A nanobody against a single-stranded DNA-binding protein

A methionine in a loop, with an arginine right beside it, was the landmark of this site: a greasy side chain next to a positive charge. The target was the single-stranded DNA-binding protein of Negativicoccus succinicivorans, and the binder was a nanobody.

Target sequence: MTNNYISLIGNLTKDPVLRKTMRGDSVTNFTIGVWRAKNKTDFINVSVWGNLAEYVSNNCRKGNQVMVCGSLHIDKGKDDKYYTQVQADFVGRSEWKREPDEVEEEAADYSKFKQEMDEDIPY

Starting nanobody: QVQLQESGGGLVQAGESLRLSCAASGGTFTSYDHGWFRQAPGKEREFVASILALDGKTYAMDFVKGRFTISRDNSKNTLYLQMNSLKPEDTAVYYCAAIGAEYSYRDYDIGAYWGQGTQVTVSS

Every structure and every change in binding that follows was computed, and none was measured. Residues are numbered sequentially along each chain, without an antibody numbering scheme.

Let's get our bearings. The methionine was the target's M22, and the binder's F37, F47, S50 and I99 gathered around it. Its neighbor R23 paired with the binder's D33. The binder's CDR3 loop reached toward the target's R19 and the stretch from D75 to K78. Each mutant was built on the running best, initially the starting nanobody.

Mutant 1. The modeled complex suggested that D33N with S50A loosened binding, so neither was kept. D33, in CDR1, had formed a salt bridge with the target's R23, while S50, in CDR2, had hydrogen-bonded to the backbone of M22. The swaps removed a charge and a hydroxyl, and no reliable pose emerged. Either loss could have been responsible.

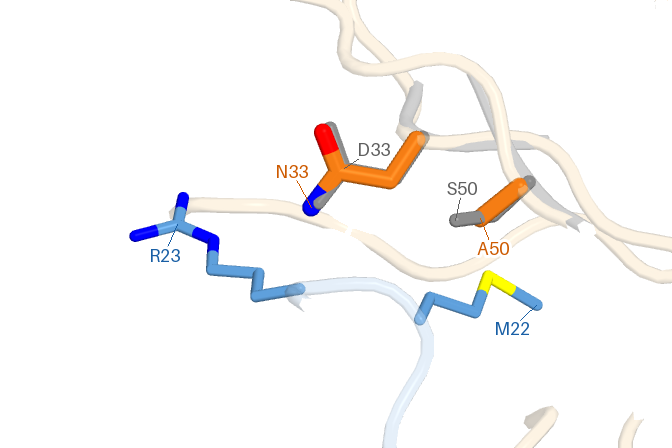
S50A and D33N overlaid on the earlier pose near target M22 and R23, with old side chains gray, new ones orange and target residues blue. Dashes in these pictures mark polar contacts in a single prediction; the text follows the consensus of the predictions, so the two can differ.

Mutant 2. Carrying Y105N and A112Y, both in CDR3, the binder was probably much weaker than the running best. Y105 had only grazed the target's R23 and W49, and A112 had hydrogen-bonded to K78 through its backbone. One swap removed a ring and the other added one, but with the pose uncertain, the contacts offered no explanation.

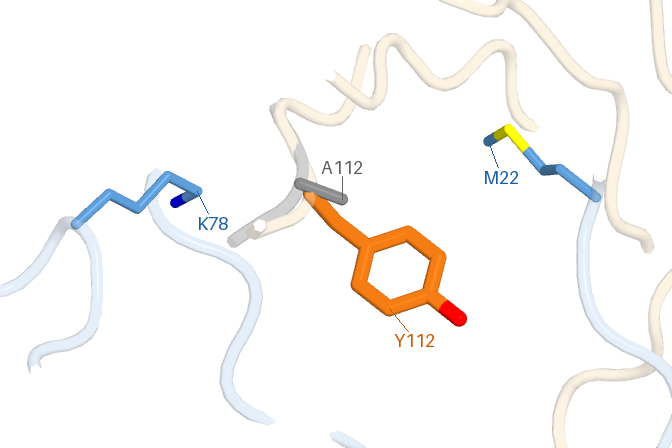
A112Y overlaid on the earlier pose, with target M22 and K78.

Mutant 3. One would expect the S50G and Y113R mutant to bind far more weakly. Glycine gave up the serine's hydroxyl at the target's M22. In CDR3, arginine put a positive charge where tyrosine had rested against the target's K78, which might have caused repulsion. The mutant could not be placed with confidence, so both ideas remained guesses.

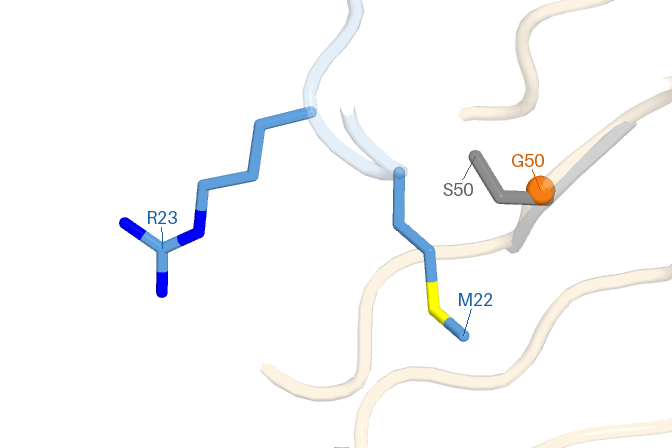
S50G overlaid on the earlier pose, with target M22 and R23.

Mutant 4. Together, S50K, Y59V and Y105F loosened binding sharply in the prediction. Lysine brought a long, positive side chain toward the target's M22 and R23, valine replaced a CDR2 ring that had lain against R23, and phenylalanine dropped a hydroxyl. There was no dependable pose, and no way to divide the blame.

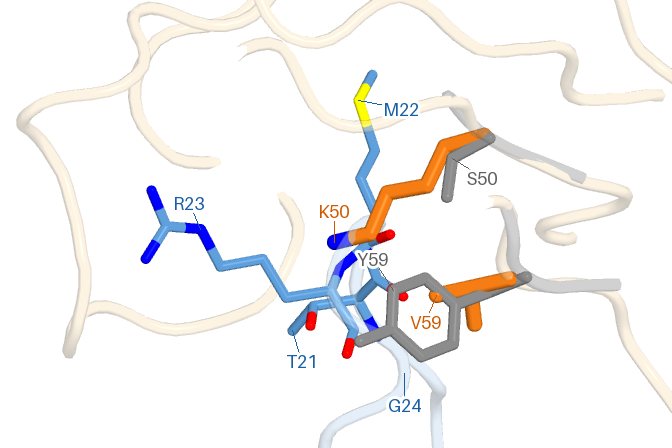
S50K and Y59V overlaid on the earlier pose, with target T21 through G24.

Mutant 5. With S50W alone, the binder was probably far weaker. Here we had an isolated swap: a small side chain that both touched and hydrogen-bonded to the target's M22 became the largest of all. No convincing pose was found, and a reasonable inference is that the space beside the methionine could not take an indole ring.

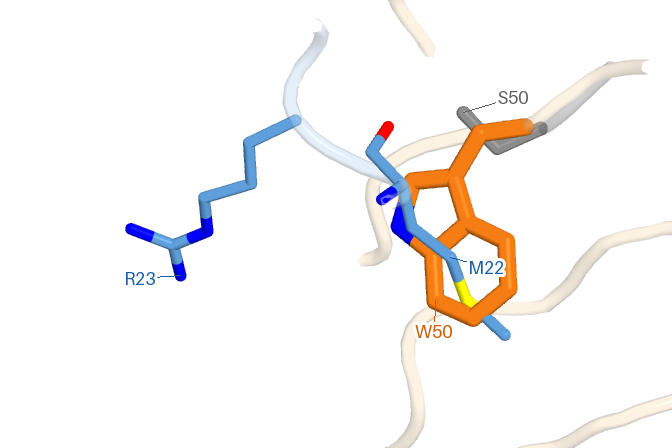
S50W overlaid on the earlier pose, with target M22 and R23.

Mutant 6. One would expect the Y113D mutant to bind about as tightly as the running best. Aspartate stayed against the target's K78 and added a salt bridge to it. However, the binder's D107 lost its bridge to R19, and A112 lost its hydrogen bond to K78. Gain and loss may have cancelled, and the starting nanobody stayed in place.

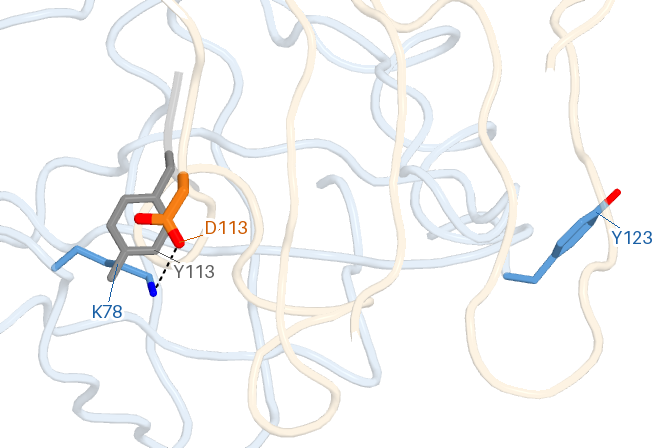
Y113D, with target K78 and Y123.

Mutant 7. The model suggested that L54D with Y108L tightened binding, and this became the running best. In CDR2, L54 had made no lasting contact, whereas aspartate formed a salt bridge with the target's R23. In CDR3, Y108 had leaned on R19 and T21, whereas leucine just brushed K20 and M22. The binder's Y103 gained contact with G77, while the D107 bridge and A112 hydrogen bond disappeared. The new charge pair was a plausible source of the gain, though it was never tested alone.

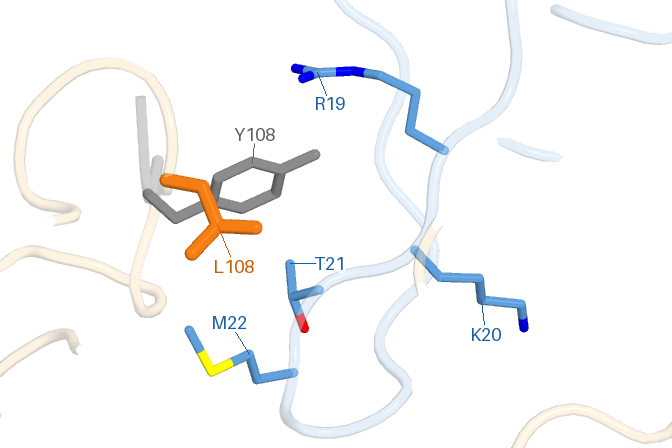
Y108L, with target R19, K20, T21 and M22.

Mutant 8. Carrying Y59W, A97F and D109Y, the binder was probably much weaker. Y59 had lain against the target's R23, A97 in CDR3 had scarcely reached M22, and D109 had formed a salt bridge with R19. All three swaps added bulk, so crowding was conceivable, but the model gave no trustworthy pose in which to check.

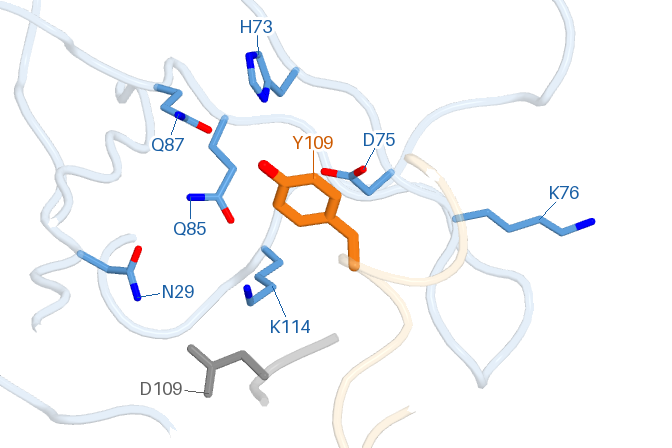
D109Y overlaid on the earlier pose, with target residues including N29, D75 and Q85.

Mutant 9. One would expect the G35Y and Y103V mutant to bind far more weakly. G35, in CDR1, had sat at the fringe of the target's M22, perhaps with little room for a ring. Y103 had covered the target's G77 and K78, a reach that valine would struggle to match. The pose was unresolved, leaving both swaps under suspicion.

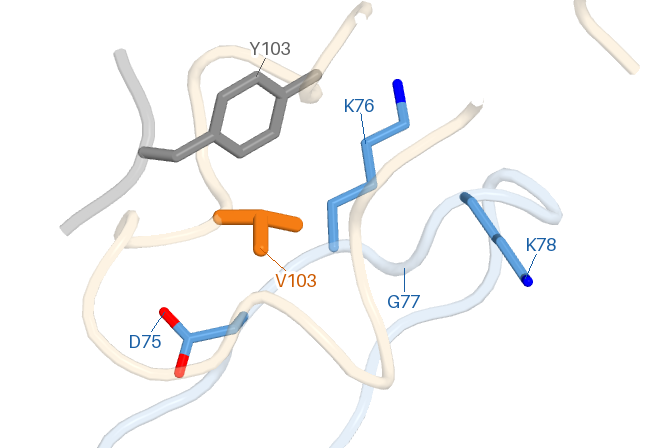
Y103V, with target D75 through K78.

Mutant 10. The modeled complex suggested that L52T with Y59H, both in CDR2, loosened binding. Threonine still rested on the target's R23, as leucine had, but histidine only skimmed M22 and R23. The binder's D54 also lost its salt bridge to R23, and Y103 left G77. The smaller, more polar pair may have held the arginine less well in place.

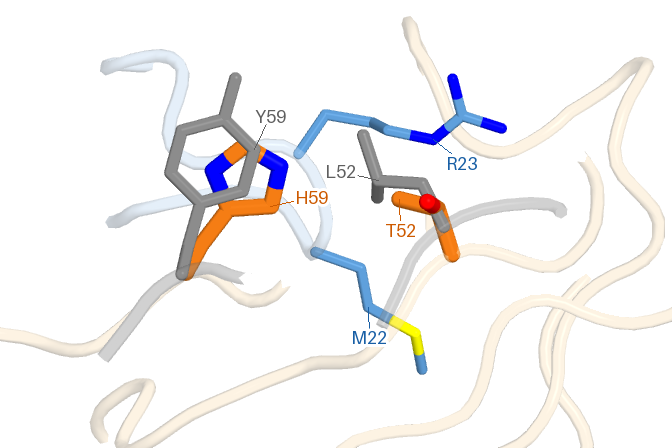
Y59H and L52T, with target M22 and R23.

Mutant 11. With A53D, R106E and Y113W, the binder was probably far weaker. A53, in CDR2, had no regular target contact, and Y113 had rested on the target's K78. The binder's R106 had by now settled against the like-charged R23, so glutamate looked sensible on paper. Yet no credible pose emerged, and the contacts did not explain the drop.

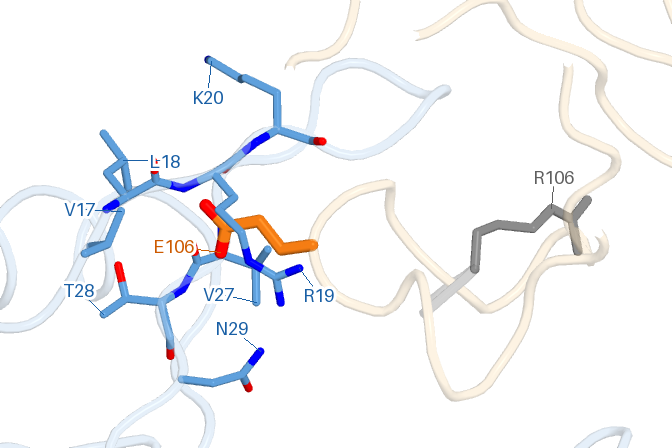
R106E overlaid on the earlier pose, with target residues including R19, V27 and N29.

Mutant 12. One would expect the I110L mutant to bind more tightly, and it became the running best. At this CDR3 position, both side chains nestled against the target's D75 and Y83, and both residues made a backbone-to-backbone hydrogen bond with K78. Unchanged contacts could not account for the gain; perhaps moving the side chain's branch point improved the fit.

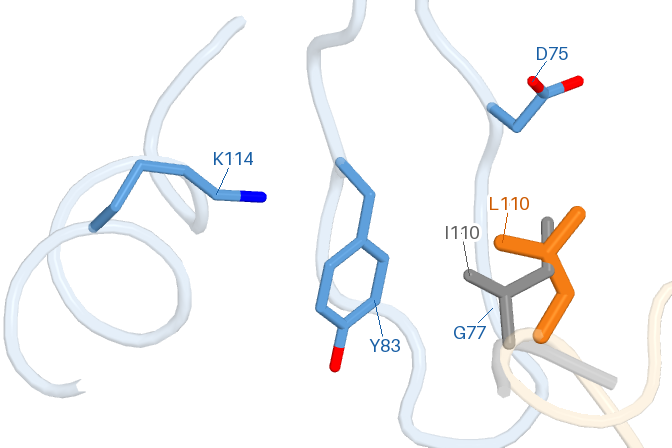
I110L, with target D75, G77, Y83 and K114.

Mutant 13. The model suggested that I99H with R106W, both in CDR3, tightened binding, and the pair was carried forward. Histidine stayed on the target's M22, like isoleucine before it. Tryptophan ended the pairing of like charges at R23 and lay across N29, N45, S47 and Q85, hydrogen-bonding to D75 and, through its backbone, to N29. The binder's Y59, Y103 and S104 gained contact with G24, K76 and D75 respectively, while Y105 left W49 and Q87. A broad ring with a hydrogen-bond donor plausibly suited these polar strands, although H99 may have contributed too.

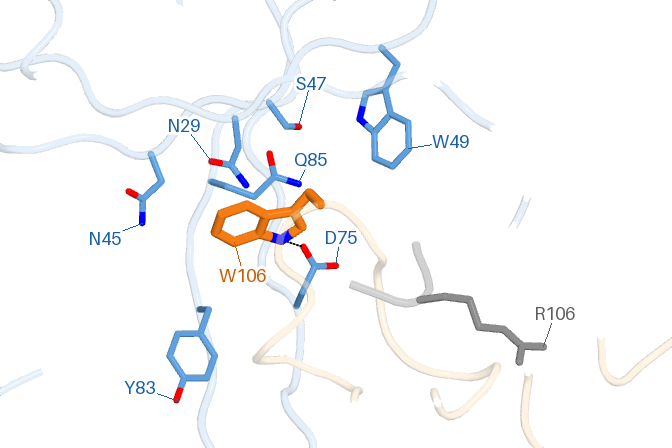
R106W, with the old binder overlaid on the new pose, near target N29, N45, S47, D75 and Q85.

Mutant 14. Carrying Y105G and D109E, the binder was probably much weaker. Y105 had spread over the target's T21, M22 and R23, whereas glycine hardly touched S47, W49 and Q85. D109 had only brushed K78, and the longer glutamate made a salt bridge with R19. Meanwhile the binder's Y103 slipped off K76 and G77. The new bridge apparently could not repay the lost packing.

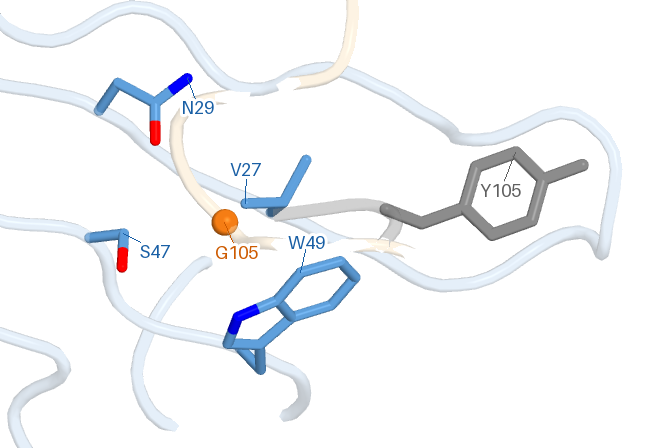
Y105G, with the old binder overlaid on the new pose, near target V27, N29, S47 and W49.

Mutant 15. One would expect the S50H, Y59L and D107Y mutant to bind far more weakly. Histidine kept the serine's hydrogen bond to the target's M22 and also touched R23. Leucine gave up Y59's contact with R23 and scarcely met G24, while position 107 stayed at the edge of N29. The binder's W106 traded N45 for W49. These modest shifts did not readily explain so large a drop.

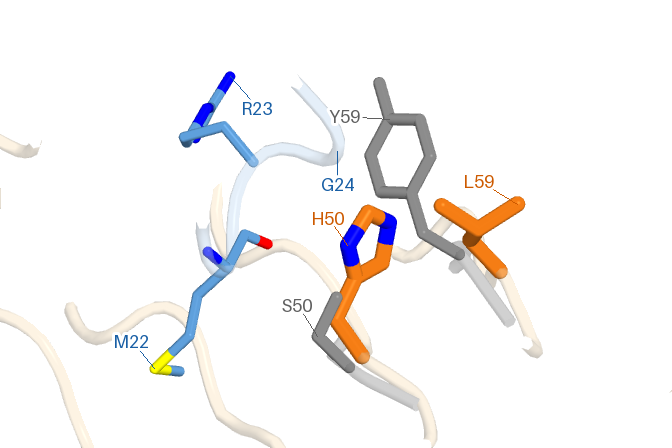
S50H and Y59L, with target M22, R23 and G24.

Mutant 16. The modeled complex suggested that H34I, Y59F and Y113W together tightened binding, making a new running best. Position 34, in CDR1, still only grazed the target's M22, F59 kept the contacts with R23 and G24, and W113 stayed on K78. The binder's framework E44 gained contact with V17, A112 regained its hydrogen bond to K78, and L110 left G77. No single swap could be credited, but Y113W, also present in mutant 11, was evidently tolerated here.

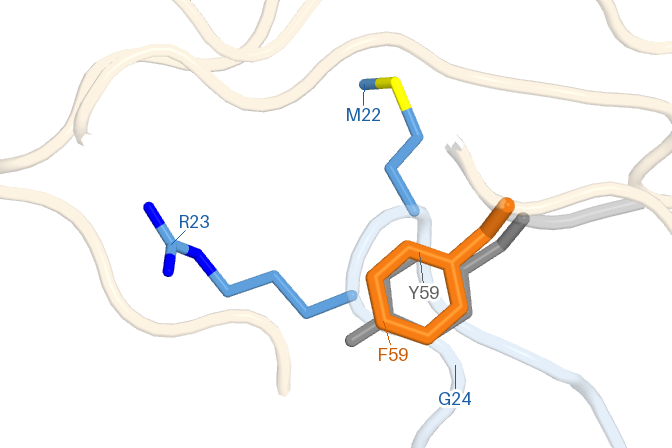
Y59F, with target M22, R23 and G24.

Mutant 17. With F59G and L108P, the binder was probably little different from the running best, which was retained. Glycine abandoned the target's R23 and G24, while proline settled against R19, which leucine had barely reached. The binder's H99 also came off M22. Either the ring at 59 was dispensable, or proline made up for its loss.

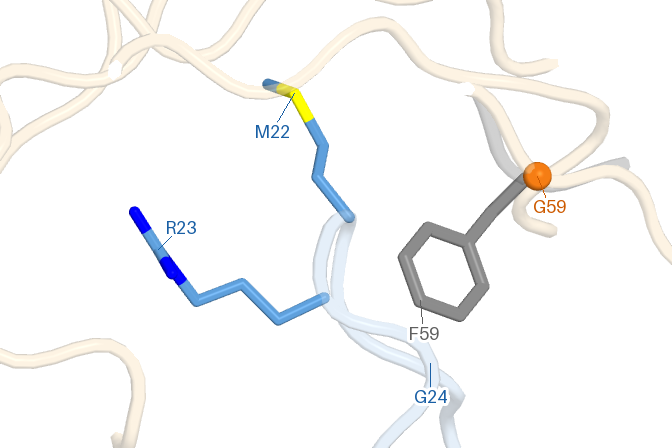
F59G, with target M22, R23 and G24.

Mutant 18. One would expect the Y103R mutant to bind far more weakly, and it was set aside. Tyrosine had lain along the target's K76, G77 and K78, but arginine found no stable partner. The binder's F59, S104 and Y105 lost contacts too, although D109 gained a bridge to R19 and L108 met T21 and V27. A positive charge presumably sat poorly between lysines whose aliphatic stems had suited a ring.

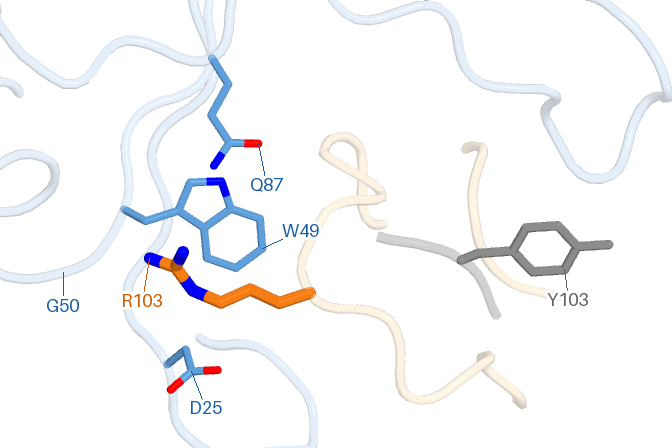
Y103R, with the old binder overlaid on the new pose, near target D25, W49, G50 and Q87.

The best design overall was therefore mutant 16, carrying H34I, L54D, Y59F, I99H, R106W, Y108L, I110L and Y113W. It was predicted to bind far better than the starting nanobody, with a confidently modeled interface.

Final nanobody: QVQLQESGGGLVQAGESLRLSCAASGGTFTSYDIGWFRQAPGKEREFVASILADDGKTFAMDFVKGRFTISRDNSKNTLYLQMNSLKPEDTAVYYCAAHGAEYSYWDLDLGAWWGQGTQVTVSS

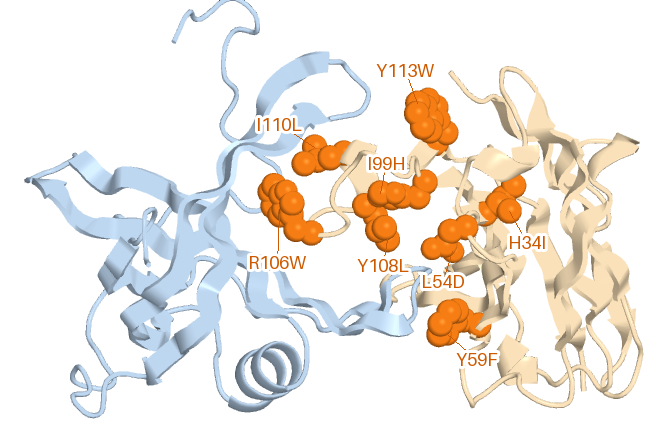
The whole final complex, with the target pale blue, the binder pale orange and side chains differing from the start as orange spheres.

So what did this target want? Around its M22, the predictions favored a snug enclosure from the binder's F37, F47, H99 and Y105, with a small, hydrogen-bonding serine at 50. Around its R23, they favored aspartates at 33 and 54, supported by L52. Along the target's D75 to K78 and the nearby strands, they favored tyrosine at 103, tryptophan at 106 and leucine at 110, with backbone hydrogen bonds to K78. Positions 59 and 113 looked more negotiable. Much of this rested on grouped swaps, with only 50, 103, 110 and 113 tested alone.

The predictions argued against bulk at 50, a positive charge at 103 and, less certainly, removing the ring at 105. They also discouraged trading packing for a salt bridge: new bridges to the target's R19 accompanied large predicted losses when the binder's rings came away from the target.